Researcher: The target is a TusA family sulfurtransferase from Argonema: MSNPALSTPDAHLDLRGTPCPINFVRTKLRLEQMSQGSLLEVWLDPGEPIEQVPDSLVMEGYQLEQVEDRNGFFAILVRRPLD

The starting design is this antibody Fv: VH: QVQLTESGPGLVAPSQSLSITCTVSGFSLTNYSVHWVRQPPGKGLEWLVVIFWDDATFYNSALKSRLSISKDNSKSQVFLKMNSLQTDDTAMYYCARGSIMSYWGQGTTLTVSS VL: DIELTQSPATLSVTPGDSVSLSCRASQSVNILMHWYQQKSHESPRLLIKYSSQLESGIPSRFSGSGSGTDFTLSINSVETEDFGMYFCQQSQVPPYTFGGGTKLEIK

Predicted complex (target, then binder):
Amino acid sequence: MSNPALSTPDAHLDLRGTPCPINFVRTKLRLEQMSQGSLLEVWLDPGEPIEQVPDSLVMEGYQLEQVEDRNGFFAILVRRPLD
Amino acid sequence: QVQLTESGPGLVAPSQSLSITCTVSGFSLTNYSVHWVRQPPGKGLEWLVVIFWDDATFYNSALKSRLSISKDNSKSQVFLKMNSLQTDDTAMYYCARGSIMSYWGQGTTLTVSS
Amino acid sequence: DIELTQSPATLSVTPGDSVSLSCRASQSVNILMHWYQQKSHESPRLLIKYSSQLESGIPSRFSGSGSGTDFTLSINSVETEDFGMYFCQQSQVPPYTFGGGTKLEIK
């Protein structure tokens, strides 16, 4: 296995079937309700969601620690930074 | 299908301003960021600026005082302006979609020469 | 700004050789490192995204690895069409800087 062991997320949010920008808004709201330094796993559809949501999160200052292709959707790991 | 096309003046004199346009098709500027990247002849790629779907912008730190970016969503156009051109601003100028730049324009050459 | 240092500046190889190109970031970019190929008189082409994911349409002889600050692009059995420039680029934090590039040339 070439990939290192992955961090265990503190929470999970399934946004398959959720269009942009609602998927980004829901991700941001969930992260804001979690403790600083928390890790959220988010599931996104291919296409516009996986192409747009990571950019939006990085723009807002969140840390994108992983993007994984799960054969039909993507899982991302997003960390709420310490303030 | 996704396309980006740059257009600009080609040749400008030193101290003048650059205005170049990226015209996009196959996607909406309300959904994707667009970046400008330049490449001087025989040299590497230099990231310049991004405009996001919600009009947030970020600039190359060294060029920030001379650059501006704007867009017209309804015309599918992104505009790059650069003031106080010098000869070392001579380069190929590209626009690209997304922070992972899977789609690039063909580029437009700017020559800054008297 | 995050500075990306690519090494070596030039690799001279014979077709069939396997090579590795290095990109080091001045601070962590997690997995948000991407690799581009640029041939003469062409726009850059995305090869690898998120450190290790092969872009659609790119030959499987290309692979990527790394996280944090140290990243590698590998080409298994270089073909003549692979000669050109290779750039790394980070998208963790604006400005979204590029490395200085590695030239892959025929020996």
């Amino acid at each position: 296995m070439s990939n290192p062991a992955l961090s265990t997320p503190d929470a999970h949010l399934d946004l398959r079937g959720t269009p942009c920008p609602i998927n980004f808004v829901r991700t941001k709201l969930r992260l804001e309700q979690m403790s600083q330094g928390s890790l959220l796993e988010v599931w996104l559809d291919p296409g516009e969601p996986i192409e747009q949501v990571p950019d939006s999160l990085v723009m807002e200052g969140y840390q994108l620690e992983q993007v994984e292709d799960r054969n039909g959707f993507f899982a991302i790991l997003v960390r709420r930074p310490l303030d | 299908q996704v396309q980006l096309t740059e257009s600009g003046p080609g040749l400008v004199a030193p101290s003048q301003s650059l205005s170049i346009t990226c015209t996009v098709s196959g996607f909406s500027l309300t959904n994707y960021s667009v970046h400008w990247v330049r490449q001087p002849p025989g040299k590497g790629l230099e990231w310049l600026v991004v405009i996001f779907w919600d009009d947030a912008t970020f600039y190359n730190s060294a060029l920030k005082s001379r650059l501006s970016i704007s867009k017209d969503n309804s015309k599918s156009q992104v505009f790059l302006k650069m003031n106080s051109l010098q000869t070392d601003d001579t380069a190929m100028y590209y626009c690209a979609r997304g922070s992972i730049m899977s789609y690039w324009g063909q580029g437009t050459t700017l020559t800054v020469s008297s | 700004d995050i500075e990306l240092t690519q090494s070596p500046a030039t690799l001279s190889v014979t077709p069939g050789d396997s090579v590795s190109l290095s990109c080091r970031a001045s601070q962590s970019v997690n997995i948000l490192m991407h690799w581009y190929q640029q041939k003469s008189h062409e726009s850059p082409r995305l090869l690898i995204k998120y450190s290790s994911q092969l872009e659609s349409g790119i030959p499987s002889r290309f692979s990527g690895s790394g996280s944090g600050t140290d990243f590698t692009l590998s080409i298994n059995s270089v073909e003549t069409e692979d000669f050109g420039m290779y750039f790394c680029q980070q998208s963790q934090v604006p400005p979204y800087t590029f490395g200085g590039g590695t030239k892959l040339e025929i020996k």

How does it sit?

Modeller: The structures and binding changes here come from computation, not measurement. Numbering runs sequentially along each chain, and residues not marked heavy or light belong to the target.

The heavy chain covers an acidic helical stretch. Heavy Asn31 hydrogen-bonds to Glu48, heavy Tyr32 and Arg97 engage Glu51, and heavy Ser99 bonds to Asp55. Heavy Phe52 and Phe58 rest against Met59, while the light chain lies along the strand from Leu64 to Val67.

Researcher: What does phenylalanine in place of light Leu32 do?

Modeller: It gives a poorer predicted binder. The leucine, in CDR-L1, rests on Leu64, whereas the variant has no reliable pose. The ring may be too bulky there.

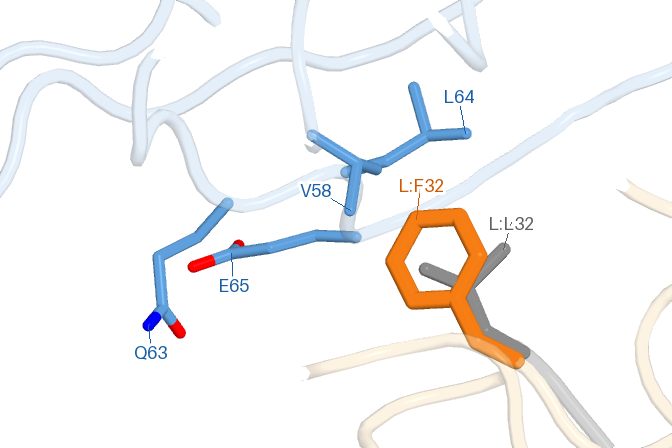
Phenylalanine replacing light Leu32, overlaid on the earlier pose near Val58 and Leu64, with the old side chain gray, the new orange and target residues blue. Here and below, any dashes link polar atoms that lie close in one sampled model; the text follows the consensus of the predictions, so the two can differ.

Researcher: And serine in place of heavy Gly98, in CDR-H3?

Modeller: That is a far better predicted binder and becomes the reference, the design to beat. Glycine only grazes Asp55, but serine fits against Glu51 and hydrogen-bonds to it and Gln52. A small hydroxyl seems well suited to these polar neighbours. Heavy Trp53 also gains a bond to Ser56.

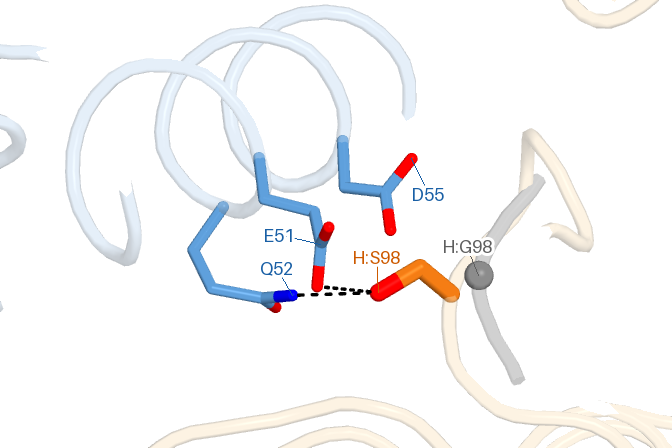
Serine replacing heavy Gly98, beside Glu51, Gln52 and Asp55.

Researcher: How about methionine in place of light Gln92, in CDR-L3?

Modeller: The predicted binder is much poorer. In the reference, glutamine leans on Gln63 and hydrogen-bonds to the Leu64 backbone. Methionine's side chain cannot supply a comparable bond, which may be why no dependable pose emerges.

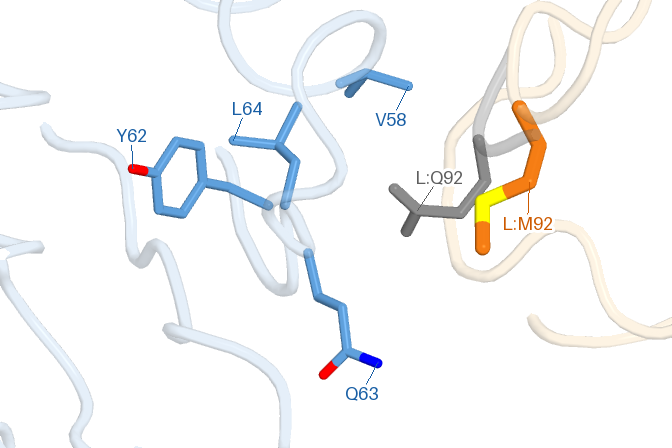
Methionine replacing light Gln92, near Gln63 and Leu64.

Researcher: What about phenylalanine in place of heavy Tyr32, in CDR-H1?

Modeller: It is a far poorer predicted binder. Both rings lie against Glu48, Glu51 and Gln52, so local contacts do not explain it. Further away, light Gln92 loses its hold on Gln63 and Leu64, and light Tyr96 leaves Val58.

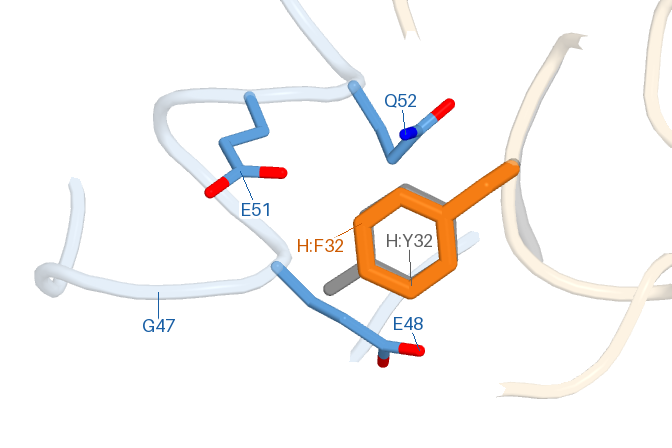
Phenylalanine replacing heavy Tyr32, beside Glu48, Glu51 and Gln52.

Researcher: Suppose we have lysine in place of heavy Ser98?

Modeller: We get a much poorer predicted binder. Serine's bonds to Glu51 and Gln52 give way to an uncertain pose. A positive charge looks attractive beside glutamate, but the long side chain probably lacks room.

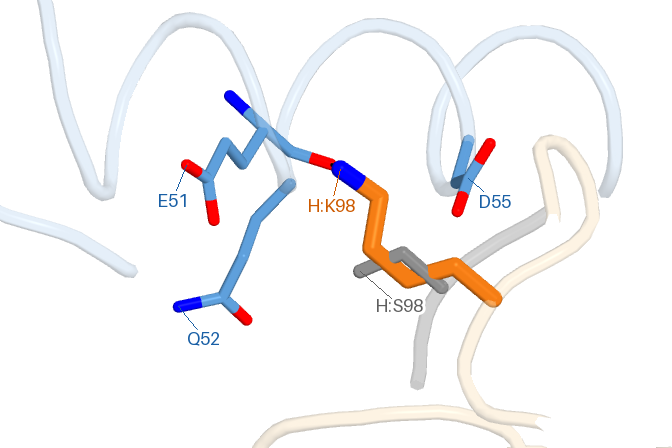
Lysine replacing heavy Ser98, near Glu51, Gln52 and Asp55.

Researcher: And glutamine in place of heavy Ser98?

Modeller: This too is a far poorer predicted binder. Glutamine bonds to the Glu51 backbone, but loses serine's snug fit and its link to Gln52. Heavy Asp54 also ends up near the like-charged Glu60. Together, these variants suggest that the position needs something small as well as polar.

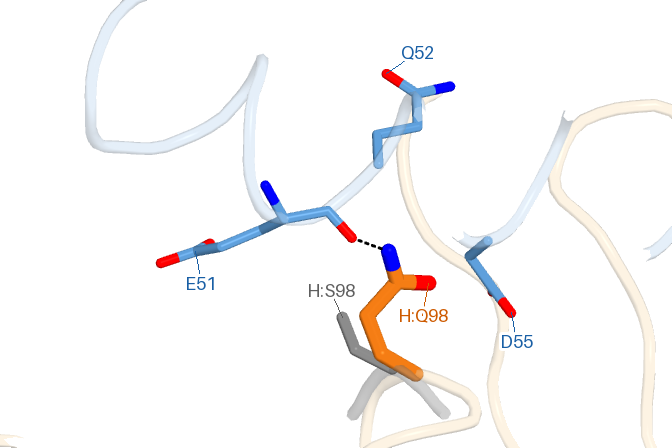
Glutamine replacing heavy Ser98, near Glu51, Gln52 and Asp55.

Researcher: What happens with aspartate in place of light Leu32?

Modeller: The result is a much poorer predicted binder. The antibody adopts a different pose, in which aspartate forms a salt bridge with Arg79 instead of leucine touching Leu64. A charge presumably sits badly on the original hydrophobic patch.

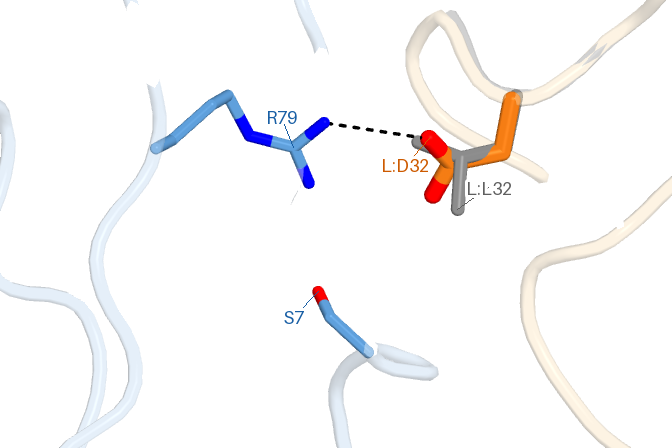
Aspartate replacing light Leu32, near Ser7 and Arg79, with the old binder overlaid on the new pose.

Researcher: This round combines serine in place of heavy Phe58, leucine in place of light Ile31 and tyrosine in place of light Leu32. How does it fare?

Modeller: It is a far poorer predicted binder. The original residues touch Met59, Gln66 and Leu64 respectively, and the variant cannot be placed with confidence. Another ring at light position 32 is suspect, but the mutations cannot be judged separately.

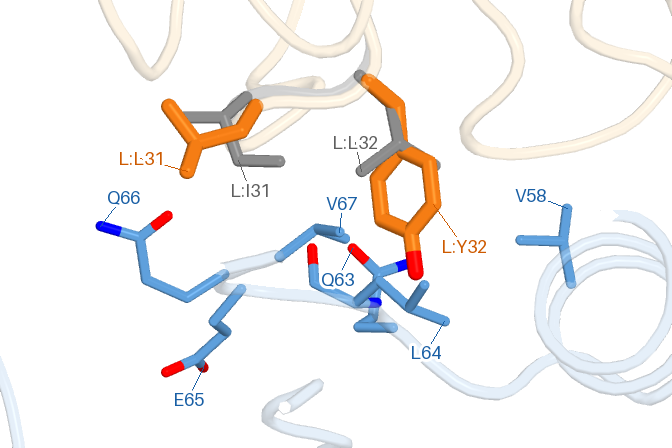
Leucine replacing light Ile31 and tyrosine replacing light Leu32, overlaid on the earlier pose near Leu64, Gln66 and Val67.

Researcher: What about arginine in place of light Gln92?

Modeller: That makes a much poorer predicted binder. Arginine merely brushes Val58 and Gln63, without glutamine's bond to the Leu64 backbone, and light Tyr96 loses Val58. As with methionine, losing that bond may be costly in this reference.

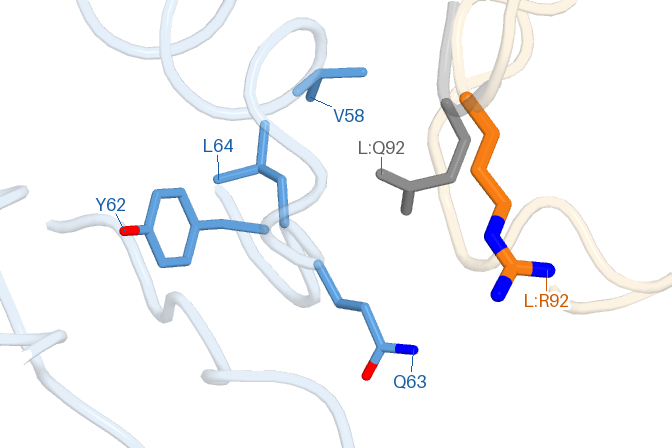
Arginine replacing light Gln92, near Val58, Gln63 and Leu64.

Researcher: And leucine in place of heavy Tyr32?

Modeller: It is a better predicted binder, and the new reference. Leucine keeps contact with Glu48 and Gln52 but lets go of Glu51. Heavy Asn31 now reaches Cys20, and heavy Trp53 settles against Phe24 and Gln52, although heavy Ser98 loses its Gln52 bond. Phenylalanine also lacks the hydroxyl, so the benefit more likely comes from leucine's smaller, branched shape letting its neighbours adjust.

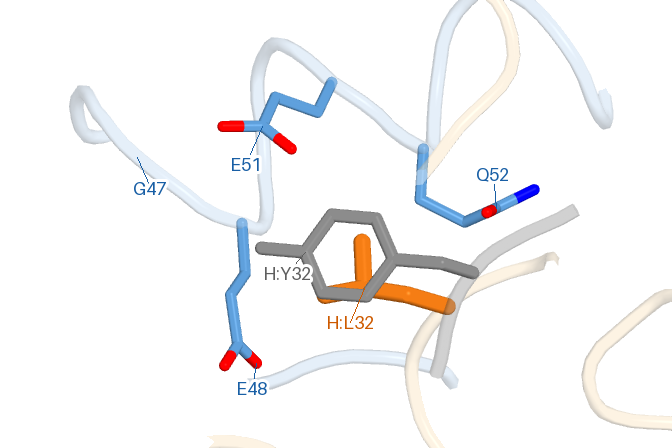
Leucine replacing heavy Tyr32, beside Glu48, Glu51 and Gln52.

Researcher: How does lysine in place of heavy Arg97 compare?

Modeller: It is a poorer predicted binder. Both residues form a salt bridge with Glu51 from CDR-H3, so the contacts leave the difference unexplained. Arginine's broad, flat charged group may hold the carboxylate better.

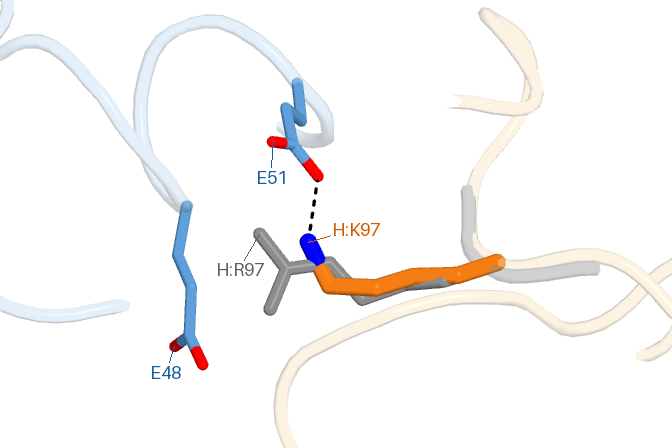
Lysine replacing heavy Arg97, near Glu48 and Glu51.

Researcher: What about tyrosine in place of heavy Arg97, histidine in place of heavy Ser99 and leucine in place of light Gln92, all together?

Modeller: The combination is a far poorer predicted binder. It removes the arginine that pairs with Glu51 and the serine that bonds to Asp55, and no trustworthy pose remains. Light Gln92 only skims Val58 in this reference, so the heavy mutations are the likelier cause, though neither is isolated.

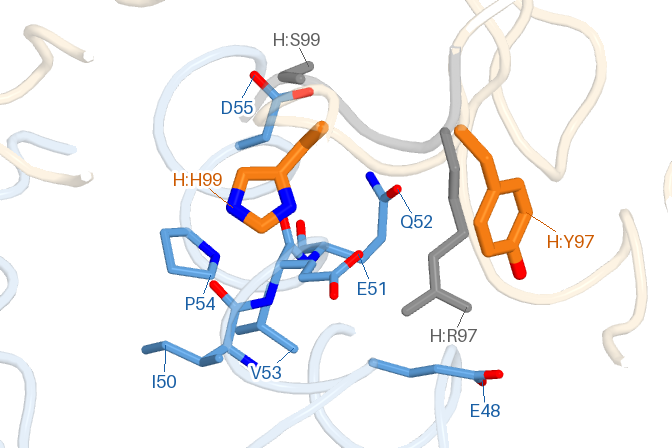
Tyrosine replacing heavy Arg97 and histidine replacing heavy Ser99, overlaid on the earlier pose near Glu51 and Asp55.

Researcher: And tyrosine in place of heavy Phe58, with asparagine in place of light Gln92 and proline in place of light Tyr96?

Modeller: Here the predicted binder is poorer. The new tyrosine still covers Met59 from CDR-H2, and asparagine skims Val58 as glutamine does. Proline, in CDR-L3, gives up light Tyr96's hydrogen bond to Asp55 and makes no lasting contact. That is a plausible cost, even though heavy Ser33 and Ser99 gain bonds to Asp55, but the round does not single it out.

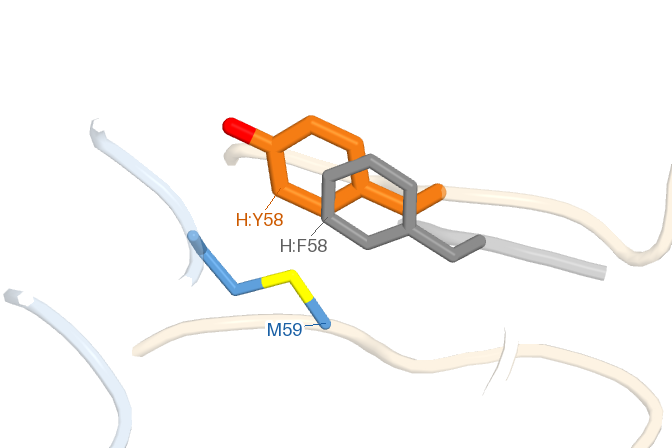
Tyrosine replacing heavy Phe58, beside Met59.

Researcher: What does glycine in place of light Ile31 do?

Modeller: It is about as good a predicted binder, and the reference stays. Isoleucine lies across Leu64, Gln66 and Val67 from CDR-L1, while glycine has no persistent contact. Heavy Ser33 and His35 pick up bonds to Asp55 as heavy Ser99 loses its own. Either those shifts compensate, or the isoleucine contributes less than its contacts suggest.

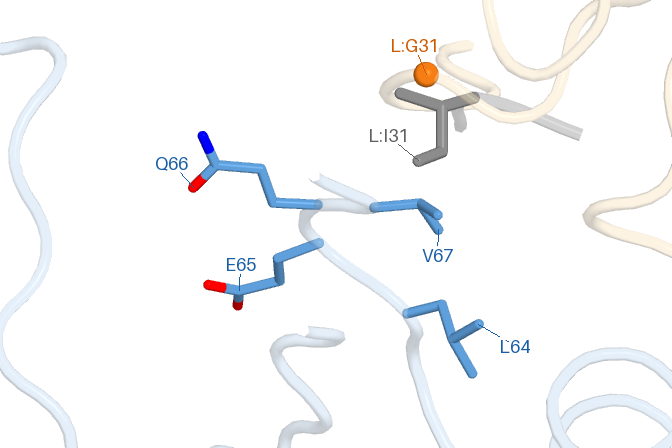
Glycine replacing light Ile31, along Leu64, Glu65, Gln66 and Val67.

Researcher: How about phenylalanine in place of heavy Asp54, valine in place of light Leu32 and valine in place of light Gln53?

Modeller: Together they give a better predicted binder, which becomes the reference. In CDR-L2, light Val53 gives up glutamine's bond to the Val67 backbone, but nestles against both Val67 and Phe74. In CDR-H2, heavy Phe54 lightly touches Ser56 and Met59, where aspartate has no stable contact. Light Val32 sits more loosely on Val58 and Leu64 than leucine does.

A better hydrophobic match and the removal of a negative charge near an acidic surface could both help, but no mutation can take the credit alone.

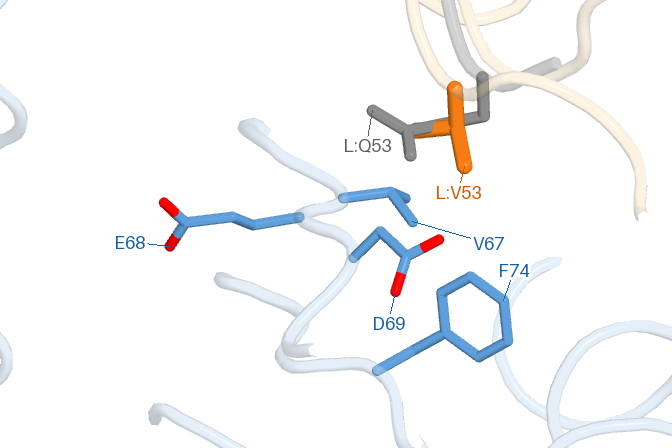
Valine replacing light Gln53, near Val67 and Phe74.

Researcher: What about tyrosine in place of light Gln92?

Modeller: The predicted binder is neither better nor poorer, so the mutation is not kept. Both side chains just graze Val58. Glutamine no longer bonds to Leu64 in this reference, so there seems little to lose.

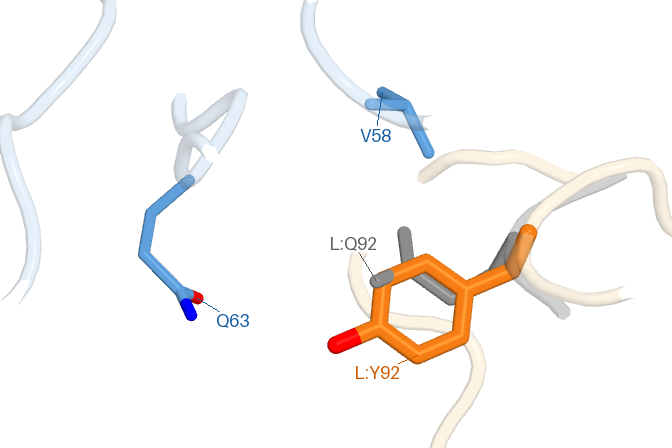
Tyrosine replacing light Gln92, near Val58 and Gln63.

Researcher: And tryptophan in place of light Tyr50, in CDR-L2?

Modeller: It makes a comparable predicted binder, and tyrosine stays. Either ring covers Pro54, Leu64 and Val67. This hydrophobic patch apparently accepts both, without rewarding the extra size.

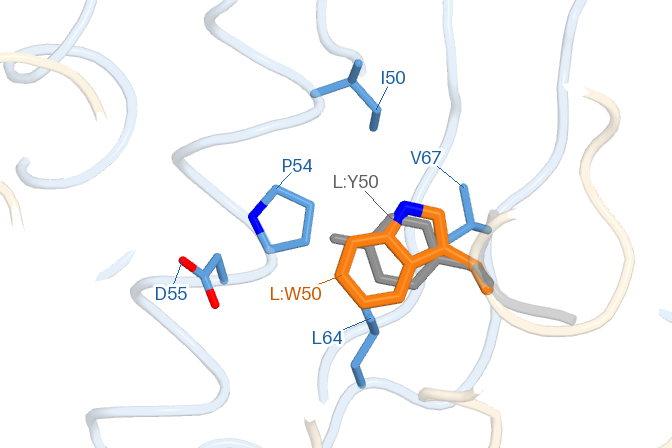
Tryptophan replacing light Tyr50, against Pro54, Leu64 and Val67.

Researcher: What does asparagine in place of light Gln92 do on its own?

Modeller: It is much the same as a predicted binder, leaving the reference unchanged. Asparagine has glutamine's faint contact with Val58, while heavy Ser99 sits less closely against Asp55. This hints that the earlier decline involving asparagine comes from its companion mutations, though the reference differs.

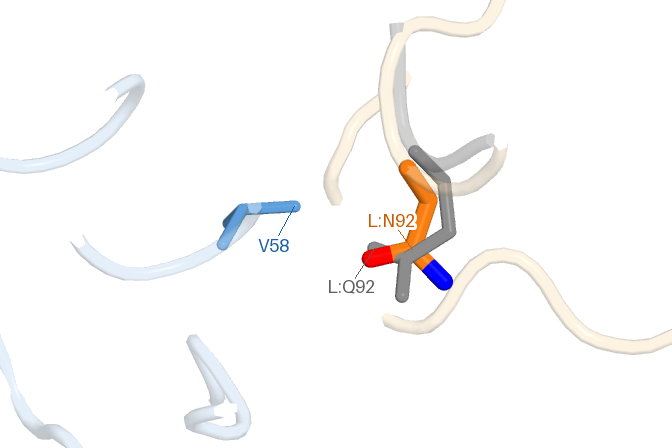
Asparagine replacing light Gln92, near Val58.

Researcher: Which design comes out best overall?

Modeller: The one carrying heavy Leu32, Phe54 and Ser98 with light Val32 and Val53. It is a far better predicted binder than the start, with a confidently modelled interface.

Its sequence is: VH: QVQLTESGPGLVAPSQSLSITCTVSGFSLTNLSVHWVRQPPGKGLEWLVVIFWFDATFYNSALKSRLSISKDNSKSQVFLKMNSLQTDDTAMYYCARSSIMSYWGQGTTLTVSS VL: DIELTQSPATLSVTPGDSVSLSCRASQSVNIVMHWYQQKSHESPRLLIKYSSVLESGIPSRFSGSGSGTDFTLSINSVETEDFGMYFCQQSQVPPYTFGGGTKLEIK

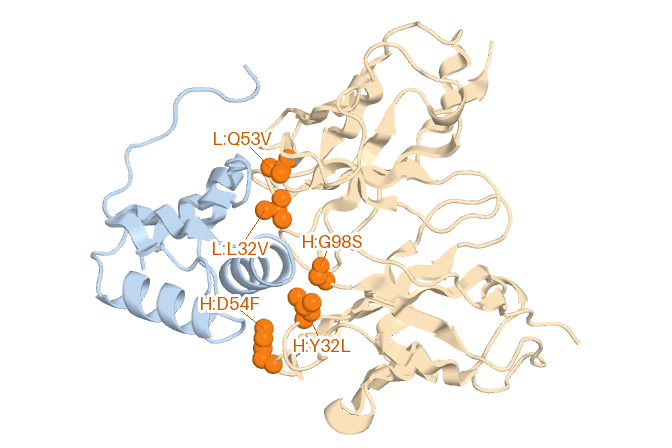
The whole final complex, with the target pale blue, the binder pale orange and side chains that differ from the start as orange spheres.

Researcher: So what does this target want from a binder?

Modeller: The predictions favor precise polar contacts along the acidic helical stretch. Glu51 is central, taking a salt bridge from heavy Arg97 and hydrogen bonds from heavy Ser98 and Ser102. Heavy Asn31 bonds to Glu48 and heavy Ser99 to Asp55, while leucine does best of the residues tried at heavy position 32.

Around that centre, they favor hydrophobic cover: heavy Trp53 on Pro21 and Phe24, heavy Phe52 and Phe58 on Met59, and an aromatic ring at light position 50 over Pro54, Leu64 and Val67. Light Val53 against Phe74, light Val32 and heavy Phe54 are supported only as a group. Light position 31 tolerates glycine, and light position 92 appears sensitive while it bonds to Leu64 but permissive once that bond is gone.

They argue against long side chains at heavy position 98, phenylalanine at heavy position 32, lysine for heavy Arg97, and a ring or negative charge at light position 32.